Designing a minibinder against an Aeromonas GIY-YIG nuclease

A tryptophan was the most distinctive residue of this site, set in a strand of the target, a GIY-YIG nuclease family protein from Aeromonas. The site took in both that strand and a helix bearing methionine, valine, asparagine and lysine side chains. All structures and binding effects described here came from calculation, not from experiment.

The target sequence, possibly a single domain of the protein: MSKLQRKPKHTVFKNLEQRLADENQTLIGYDNTENQYDGITTRLIMKCGHCGEIHKMTYRAFVNNVQGCSKCQDTRPAVLYVMKIHDVDQTEAIKVGVTSSLAHRLKDIRNGTKRRVELLWTKEYQNKKAAMKDESMILEAMKEFRIKLSFTTEAVKASAMNVLVNQLKQL

The starting 80-residue minibinder: SELQLRSLLSTARYLAEQGQKELLEQIAEMAEKRGDEFFEKNSDKYPPEKAREFRELLKELKKTGGKEEVFDKMFEVLQQ

Modelled complex:
């Protein structure tokens, strides 16, 4: 199948140039024999200005889906957080998560769900992968306390606090 | 960071409300460690008296099982 839809070339390259600047990436070339753009599935070859690595991804992934460097995107700073959330049923739950912007995350939860939220614990990481690894270990340790809320599945019963505190002490 | 300390104090207050004295003491010890790091890093905003006061309030917090007036004083220390 040929390309499903083509934008004018000036729009394609304008959008690509903007994304390269925003993400501090340098275009090296295109991963095809003609070394040229041939639709949104064309793989770009880029050098990352953050980590120096050369990486490849499609125009669709980089420009349309706003993905970052495949080598280091998840190695950038993040926050592992723990918060208390009140359910509409008066059930108290504890949510564990990772975010690149805690202020934005708190705003989203408060505005989108109108739930009362209290931040219980945070840790700043230089590396999002490390934060996600610790998040996974905490959630696995609390897996028998997991509960489903209408807006998240990464919550645990408040009775898990002893297990949670033991995990947080080691971080 | 100041947010981390405030979050630990909020957790301690929550545990105090639940009567969880042992967990409160564990959170207070975490706050002591993070507090030492915070006040050292921010000595330009917080004189040594504030760091010492915070540490003494953590001791009082553990002794009293988390009395509300102790939390109020601790949050005041972090206000600048």
């Amino acid at each position: 199948m040929s390309k499903l839809q083509r934008k004018p070339k000036h729009t394609v390259f304008k959008n690509l140039e903007q994304r390269l600047a925003d993400e501090n990436q340098t275009l090296i070339g295109y991963d095809n024999t003609e070394n040229q753009y041939d639709g949104i599935t064309t793989r770009l070859i880029m050098k990352c200005g953050h980590c120096g690595e050369i990486h490849k991804m499609t125009y669709r992934a980089f420009v349309n889906n706003v993905q970052g460097c495949s080598k280091c995107q998840d190695t950038r700073p993040a926050v592992l957080y723990v918060m208390k959330i009140h359910d509409v049923d008066q059930t108290e739950a504890i949510k564990v998560g990772v975010t690149s912007s805690l202020a934005h995350r708190l705003k989203d939860i408060r505005n989108g769900t109108k739930r009362r939220v209290e931040l219980l614990w945070t840790k700043e990481y230089q590396n999002k992968k490390a934060a996600m690894k610790d998040e996974s270990m905490i959630l696995e340790a609390m897996k028998e306390f997991r509960i489903k809320l209408s807006f998240t599945t990464e919550a645990v019963k408040a009775s898990a606090m002893n297990v949670l505190v033991n995990q947080l002490k080691q971080l | 960071s100041e947010l981390q300390l405030r979050s630990l104090l909020s957790t301690a207050r929550y545990l105090a409300e639940q009567g969880q004295k042992e967990l409160l003491e564990q959170i207070a010890e975490m706050a002591e460690k993070r507090g030492d790091e915070f006040f050292e890093k921010n000595s330009d905003k917080y004189p040594p008296e504030k760091a010492r006061e915070f540490r003494e309030l953590l001791k009082e917090l553990k002794k009293t099982g988390g009395k509300e007036e102790v939390f109020d004083k601790m949050f005041e220390v972090l206000q600048q």

The binder's first helix lay along the target's strand from Glu118 to Thr122, which included the tryptophan, Trp121. Its second helix met the target's helix around Met161, Val165 and Lys169. Each round mutated the best design so far, the incumbent, and was judged against it.

With S7F and L23P in place in round 1, the target was predicted to be engaged less well than by the starting design, which remained the incumbent. The binder's Ser7 had rested on target Leu119, Leu120 and Trp121, and its Leu23 on target Met161, Asn162 and Val165. The variant could not be placed reliably. Phenylalanine may have crowded the strand, and proline, lacking an amide hydrogen, may have disrupted the second helix, but their effects could not be separated.

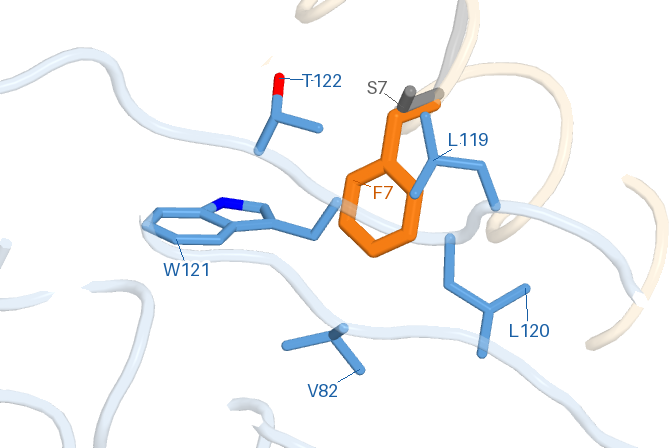
S7F laid onto the earlier design's pose near target Val82 and Leu119 to Thr122, with the old side chain in gray, the new one in orange and target residues in blue. Here and below, any dashes link polar atoms that lie close in one sampled model; only those that persist from model to model count as bonds in the text.

Round 2 made S7A, which was predicted to bind better than the incumbent and was carried forward. Ala7 touched the same target residues as serine had: Leu119, Leu120 and Trp121. The gain therefore probably lay in the character of the contact. A hydroxyl is costly to bury without a partner, whereas a methyl group suits nonpolar neighbors, and alanine also favors a helix.

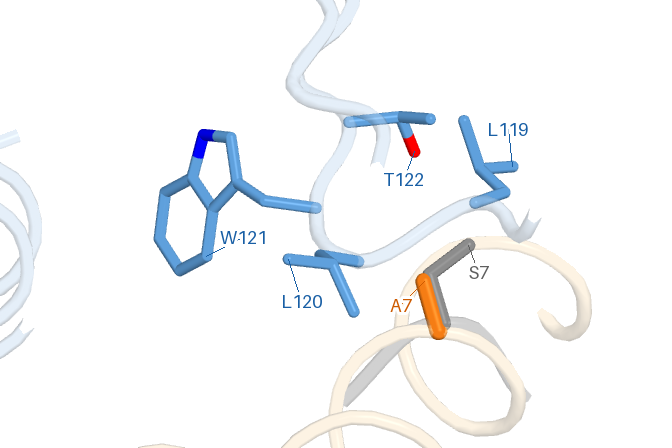
S7A beside target Leu119, Leu120, Trp121 and Thr122.

The S10N variant of round 3 had stronger predicted binding and became the incumbent. Ser10, in the first helix, had only leaned on target Glu118. Asn10 kept that contact and added a hydrogen bond to the backbone of target Leu119, which its longer amide side chain could evidently reach. That bond seemingly outweighed the loss of packing between binder Leu23 and target Met161, and between binder Gln26 and target Val165.

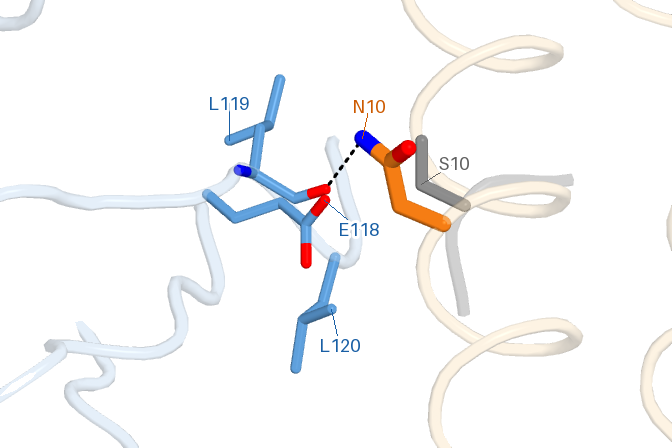
S10N beside target Glu118, Leu119 and Leu120.

When L8Q and T11N were made together in round 4, binding was expected to be far poorer, and both were discarded. The binder's Leu8 had packed against target Trp121, while Gln8 merely grazed it and Leu120. Asn11 preserved the hydrogen bond from Thr11 to the target's Leu120 backbone and also packed on that residue. Losing nonpolar cover for the tryptophan was a plausible cause, although neither mutation was tested alone.

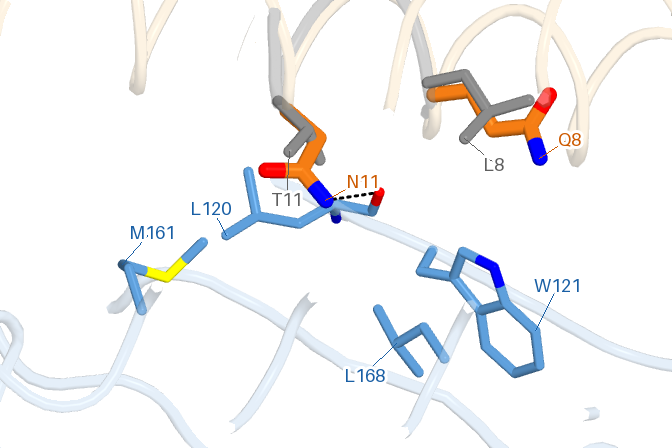
T11N and L8Q with target Leu120, Trp121, Met161 and Leu168.

With L24F in round 5, the model engaged the target about as well as before, so the incumbent stayed. Neither leucine nor phenylalanine at this second-helix position made lasting contact with the target. Other contacts rearranged with no net benefit. For example, binder Thr11 gained packing on target Met161 while binder Leu15 lost it.

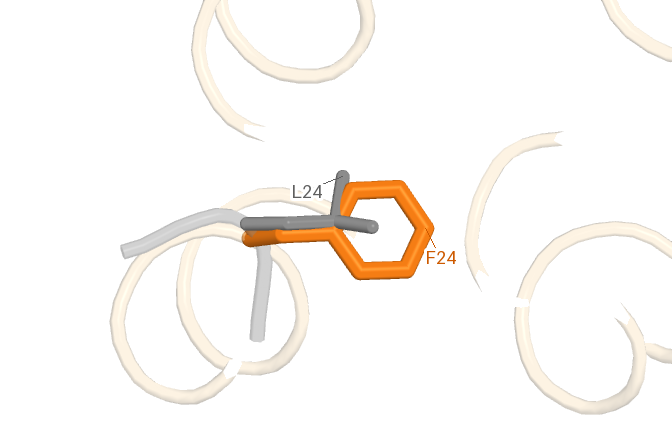
L24F, with no target residue near enough to be drawn.

Against the incumbent, L23Y in round 6 was predicted to bind worse and was set aside. The binder's Leu23 had packed on target Asn162 and Val165. Tyrosine kept both, and also touched and hydrogen-bonded to Asn166. Elsewhere, binder Tyr14 traded its hydrogen bond to target Glu92 for one to the Ala158 backbone, and Thr11 replaced Leu15 against target Met161. The contacts did not readily explain the decline, though a rigid ring may have fitted the target's helix less well than leucine.

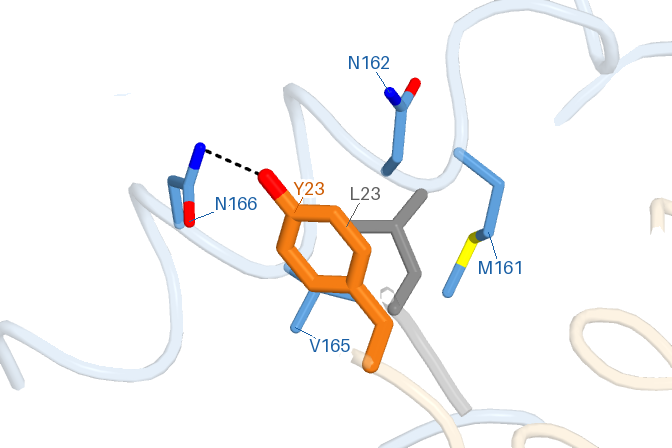
L23Y beside target Met161, Asn162, Val165 and Asn166.

Round 7 combined Y14I with L24F, and the variant, computed to bind better, became the incumbent. Tyr14, in the first helix, had packed on target Lys84 and Met161 and hydrogen-bonded to Glu92. Ile14 gave up the lysine and glutamate and settled on Leu120 and Met161, a nonpolar patch suited to a branched hydrocarbon. Among other shifts, binder Thr11 gained target Met161, and binder Leu15 moved from Met161 to Val165. Phe24 still had no steady contact and had been neutral alone, so Y14I was the likelier source of the gain. Both were carried forward.

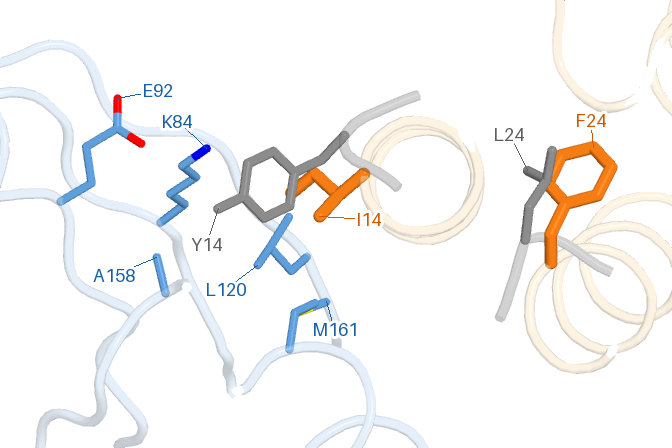
Y14I and L24F with target Lys84, Glu92, Leu120, Ala158 and Met161.

If Q20E was made, as in round 8, binding was likely to be comparable, and the mutation was not kept. Gln20, in the loop after the binder's first helix, lay against target Asn162. Glutamate retained that contact and added a hydrogen bond to it. Such a bond must compete with water, which may be why it brought no net gain.

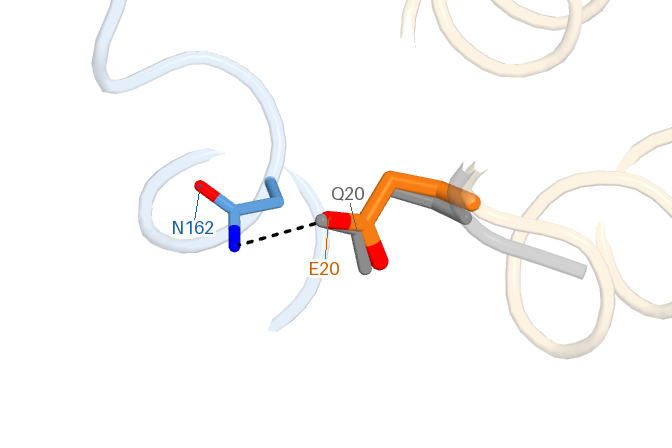
Q20E beside target Asn162.

With E68A in round 9, predicted engagement matched that of the incumbent, which was retained. This position lay in the binder's fourth helix, where neither glutamate nor alanine held a contact with the target. The negative charge there apparently mattered little.

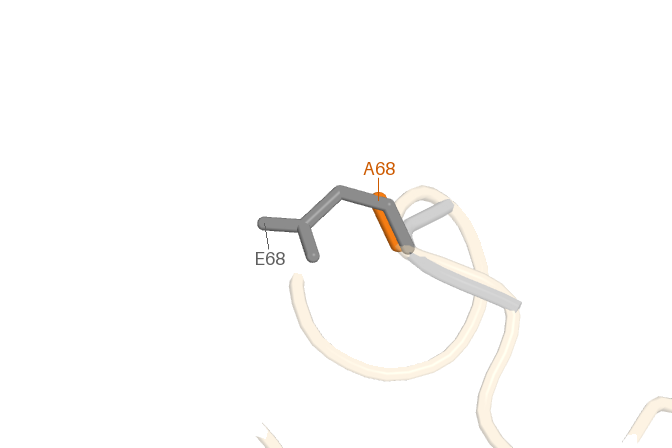
E68A, with no target residue within drawing range.

Relative to the incumbent, Q4S with A7I in round 10 bound worse in the model and was dropped. Binder position 4 only brushed target Thr122, whether glutamine or serine. Ile7 kept alanine's contacts and reached Thr122 as well, but the binder shifted on the target. Despite new contacts elsewhere, binder Asn10 lost its bond to the target's Leu119 backbone, Leu3 left Leu119, and Thr11 left Met161. The bulkier isoleucine may have displaced the helix, though a role for Q4S could not be excluded.

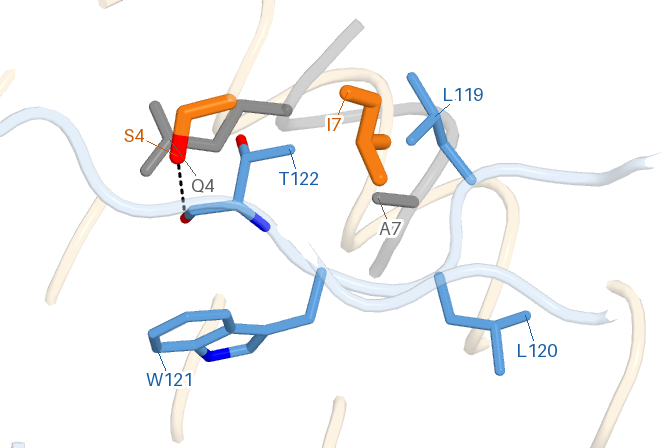
A7I and Q4S with target Leu119, Leu120, Trp121 and Thr122.

The E76D variant of round 11 showed neither gain nor loss in predicted binding and was not adopted. The mutation shortened an acidic side chain in the fourth helix, and neither version had a steady partner on the target. A new contact between binder Leu3 and target Leu106 made no evident difference.

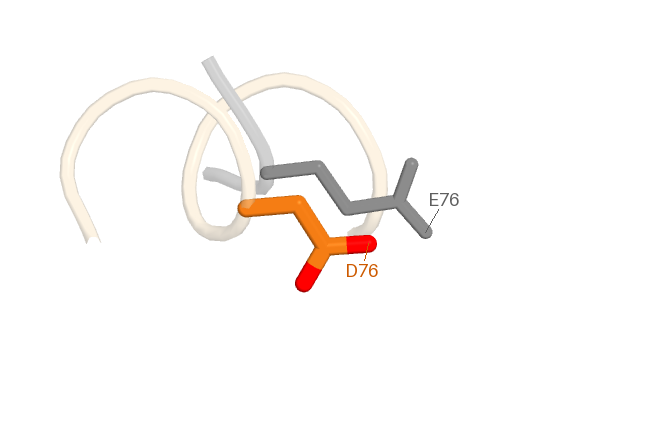
E76D, with no target residue close enough to show.

Round 12 introduced A7S, and binding was expected to be far poorer, so alanine stayed. Ser7 still touched target Leu119 and Trp121 but lost Leu120. Binder Ile14 also came away from target Leu120 and Met161, and Thr11 from Met161, while Gln4 gained a hydrogen bond to the target's Thr122 backbone. This reversal of round 2 suggested that even a small polar group here could loosen packing farther along the helix.

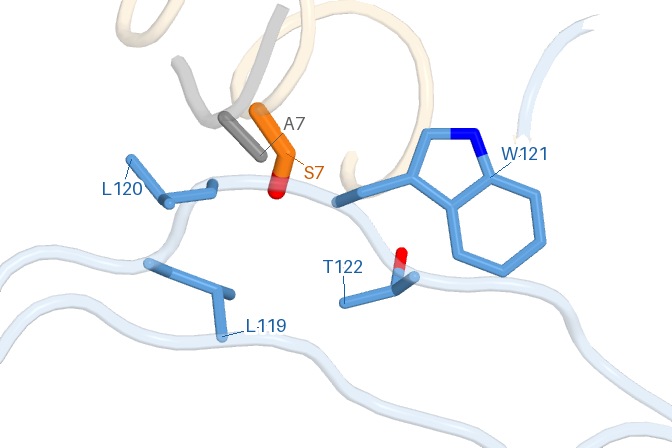
A7S against target Leu119, Leu120, Trp121 and Thr122.

With Q26L in round 13, the target was predicted to be held less well, and the incumbent stood. Gln26, in the second helix, had hydrogen-bonded to target Lys169. Leucine could pack against the lysine but offered no acceptor for its charged amino group, which probably accounted for part of the loss. Binder Ala7 also lost contact with target Trp121.

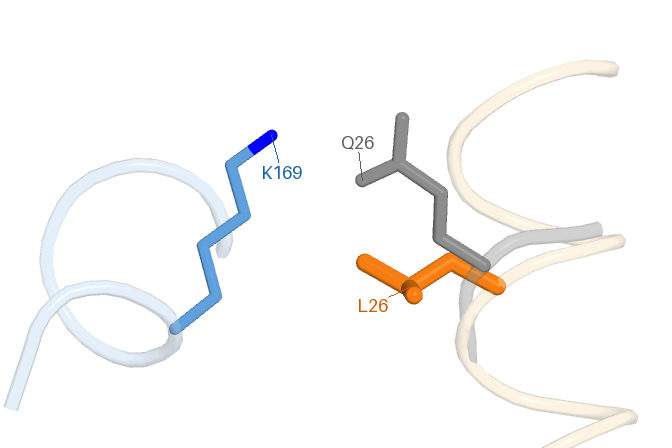
Q26L beside target Lys169.

Compared with the incumbent, A7E in round 14 was predicted to bind far worse and was rejected. Alanine had nestled against target Leu119, Leu120 and Trp121, but the glutamate variant had no dependable pose from which to read contacts. Both added length and a charge among nonpolar residues were likely liabilities.

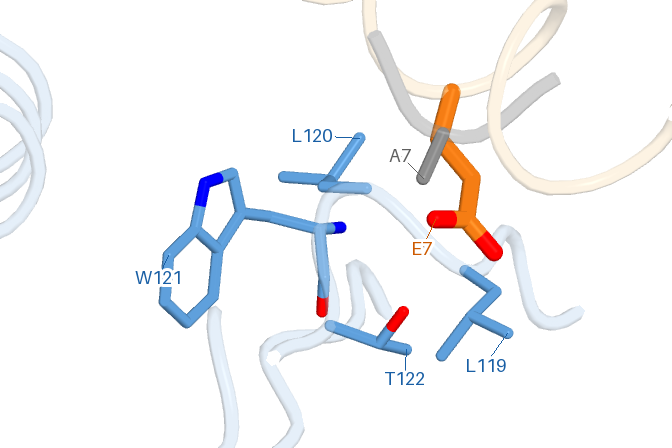
A7E with target Leu119, Leu120, Trp121 and Thr122.

The L23F variant of round 15 had weaker computed binding and was discarded. In this incumbent, binder Leu23 spanned target Asn162, Val165, Asn166 and Lys169, whereas phenylalanine touched only the asparagines. Binder Leu15 also lost target Val165, although Gln18 gained a hydrogen bond to the target's Ala158 backbone. Together with L23Y, this suggested that the surface suited leucine's shape better than an aromatic ring, with or without a hydroxyl.

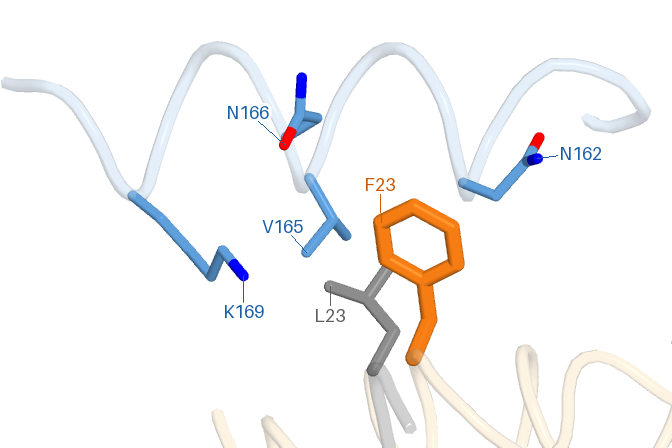
L23F beside target Asn162, Val165, Asn166 and Lys169.

When A7L was made in round 16, binding was likely to be far poorer, and the incumbent was unchanged. Alanine's packing on target Leu119, Leu120 and Trp121 gave way to a complex that could not be modelled with confidence. Because leucine is nonpolar and favors helices too, size was the most probable problem.

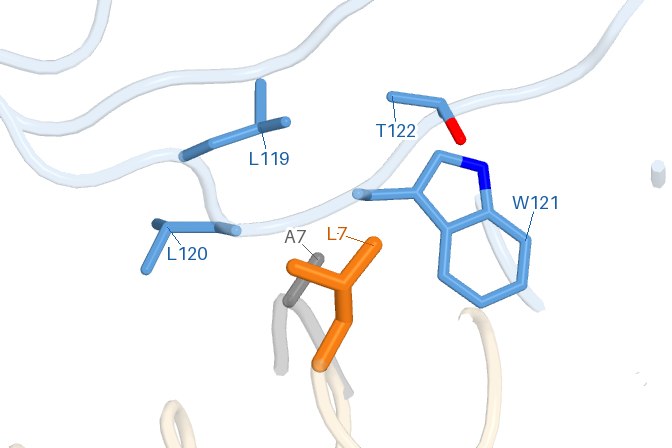
A7L with target Leu119, Leu120, Trp121 and Thr122.

With Q4G and A7L together in round 17, predicted engagement was far worse than the incumbent's, and neither was kept. Binder Gln4 had only skimmed target Thr122, while Ala7 had sat against the strand. Again no trustworthy pose emerged. A7L alone had done as much, so glycine evidently offered no rescue, and its own effect remained unknown.

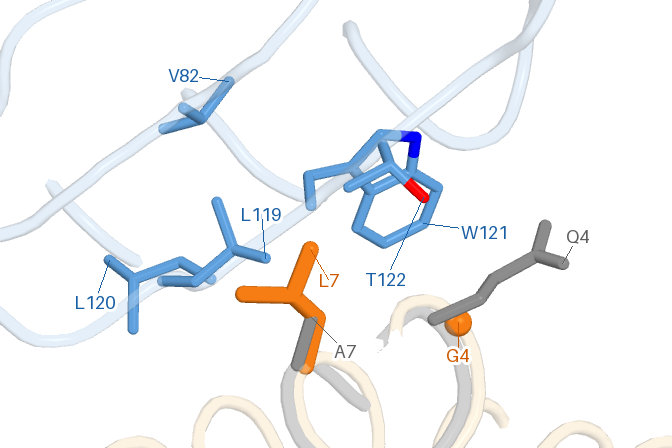
A7L and Q4G laid onto the earlier design's pose near target Val82 and Leu119 to Thr122.

The best design overall came from round 7 and carried S7A, S10N, Y14I and L24F. It was predicted to bind far better than the starting design, with a confidently modelled interface.

The final sequence: SELQLRALLNTARILAEQGQKELFEQIAEMAEKRGDEFFEKNSDKYPPEKAREFRELLKELKKTGGKEEVFDKMFEVLQQ

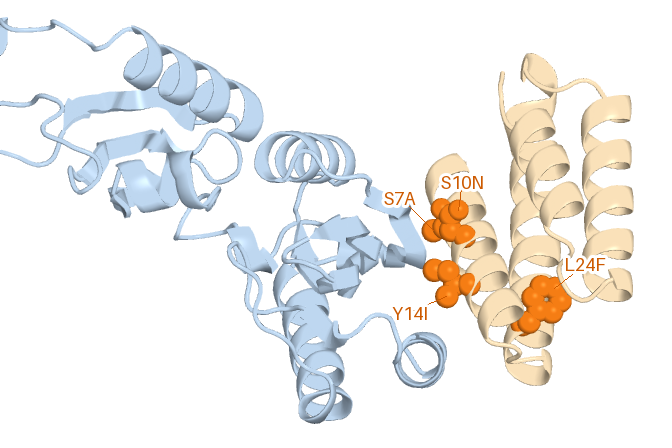
The whole final complex, with the target in pale blue, the binder in pale orange and the side chains that differ from the start as orange spheres.

Along the target's strand, the predictions favored a closely seated helix with a small, nonpolar alanine at binder position 7, facing Leu119, Leu120 and Trp121. Every variant with a polar, charged or larger residue there fared worse. They also favored Asn10 and Thr11 bonding to the target's backbone, and the branched, nonpolar Ile14 on target Leu120 and Met161. Binder Leu8, Ile27 and Met30 covered target Trp121, and Leu3 rested on target Leu102 and Leu119, though none of these was tested singly.

On the target's helix, where binder Leu15 and Ile27 met Val165, the predictions favored leucine at position 23 and a hydrogen-bond acceptor, glutamine, at position 26 facing Lys169. The substitutions tried alone at binder positions 20, 24, 68 and 76 made little difference. The changes to avoid, on these predictions, were bulk or polarity at position 7, aromatic rings at 23, a purely nonpolar side chain at 26, and the paired move to amides at 8 and 11.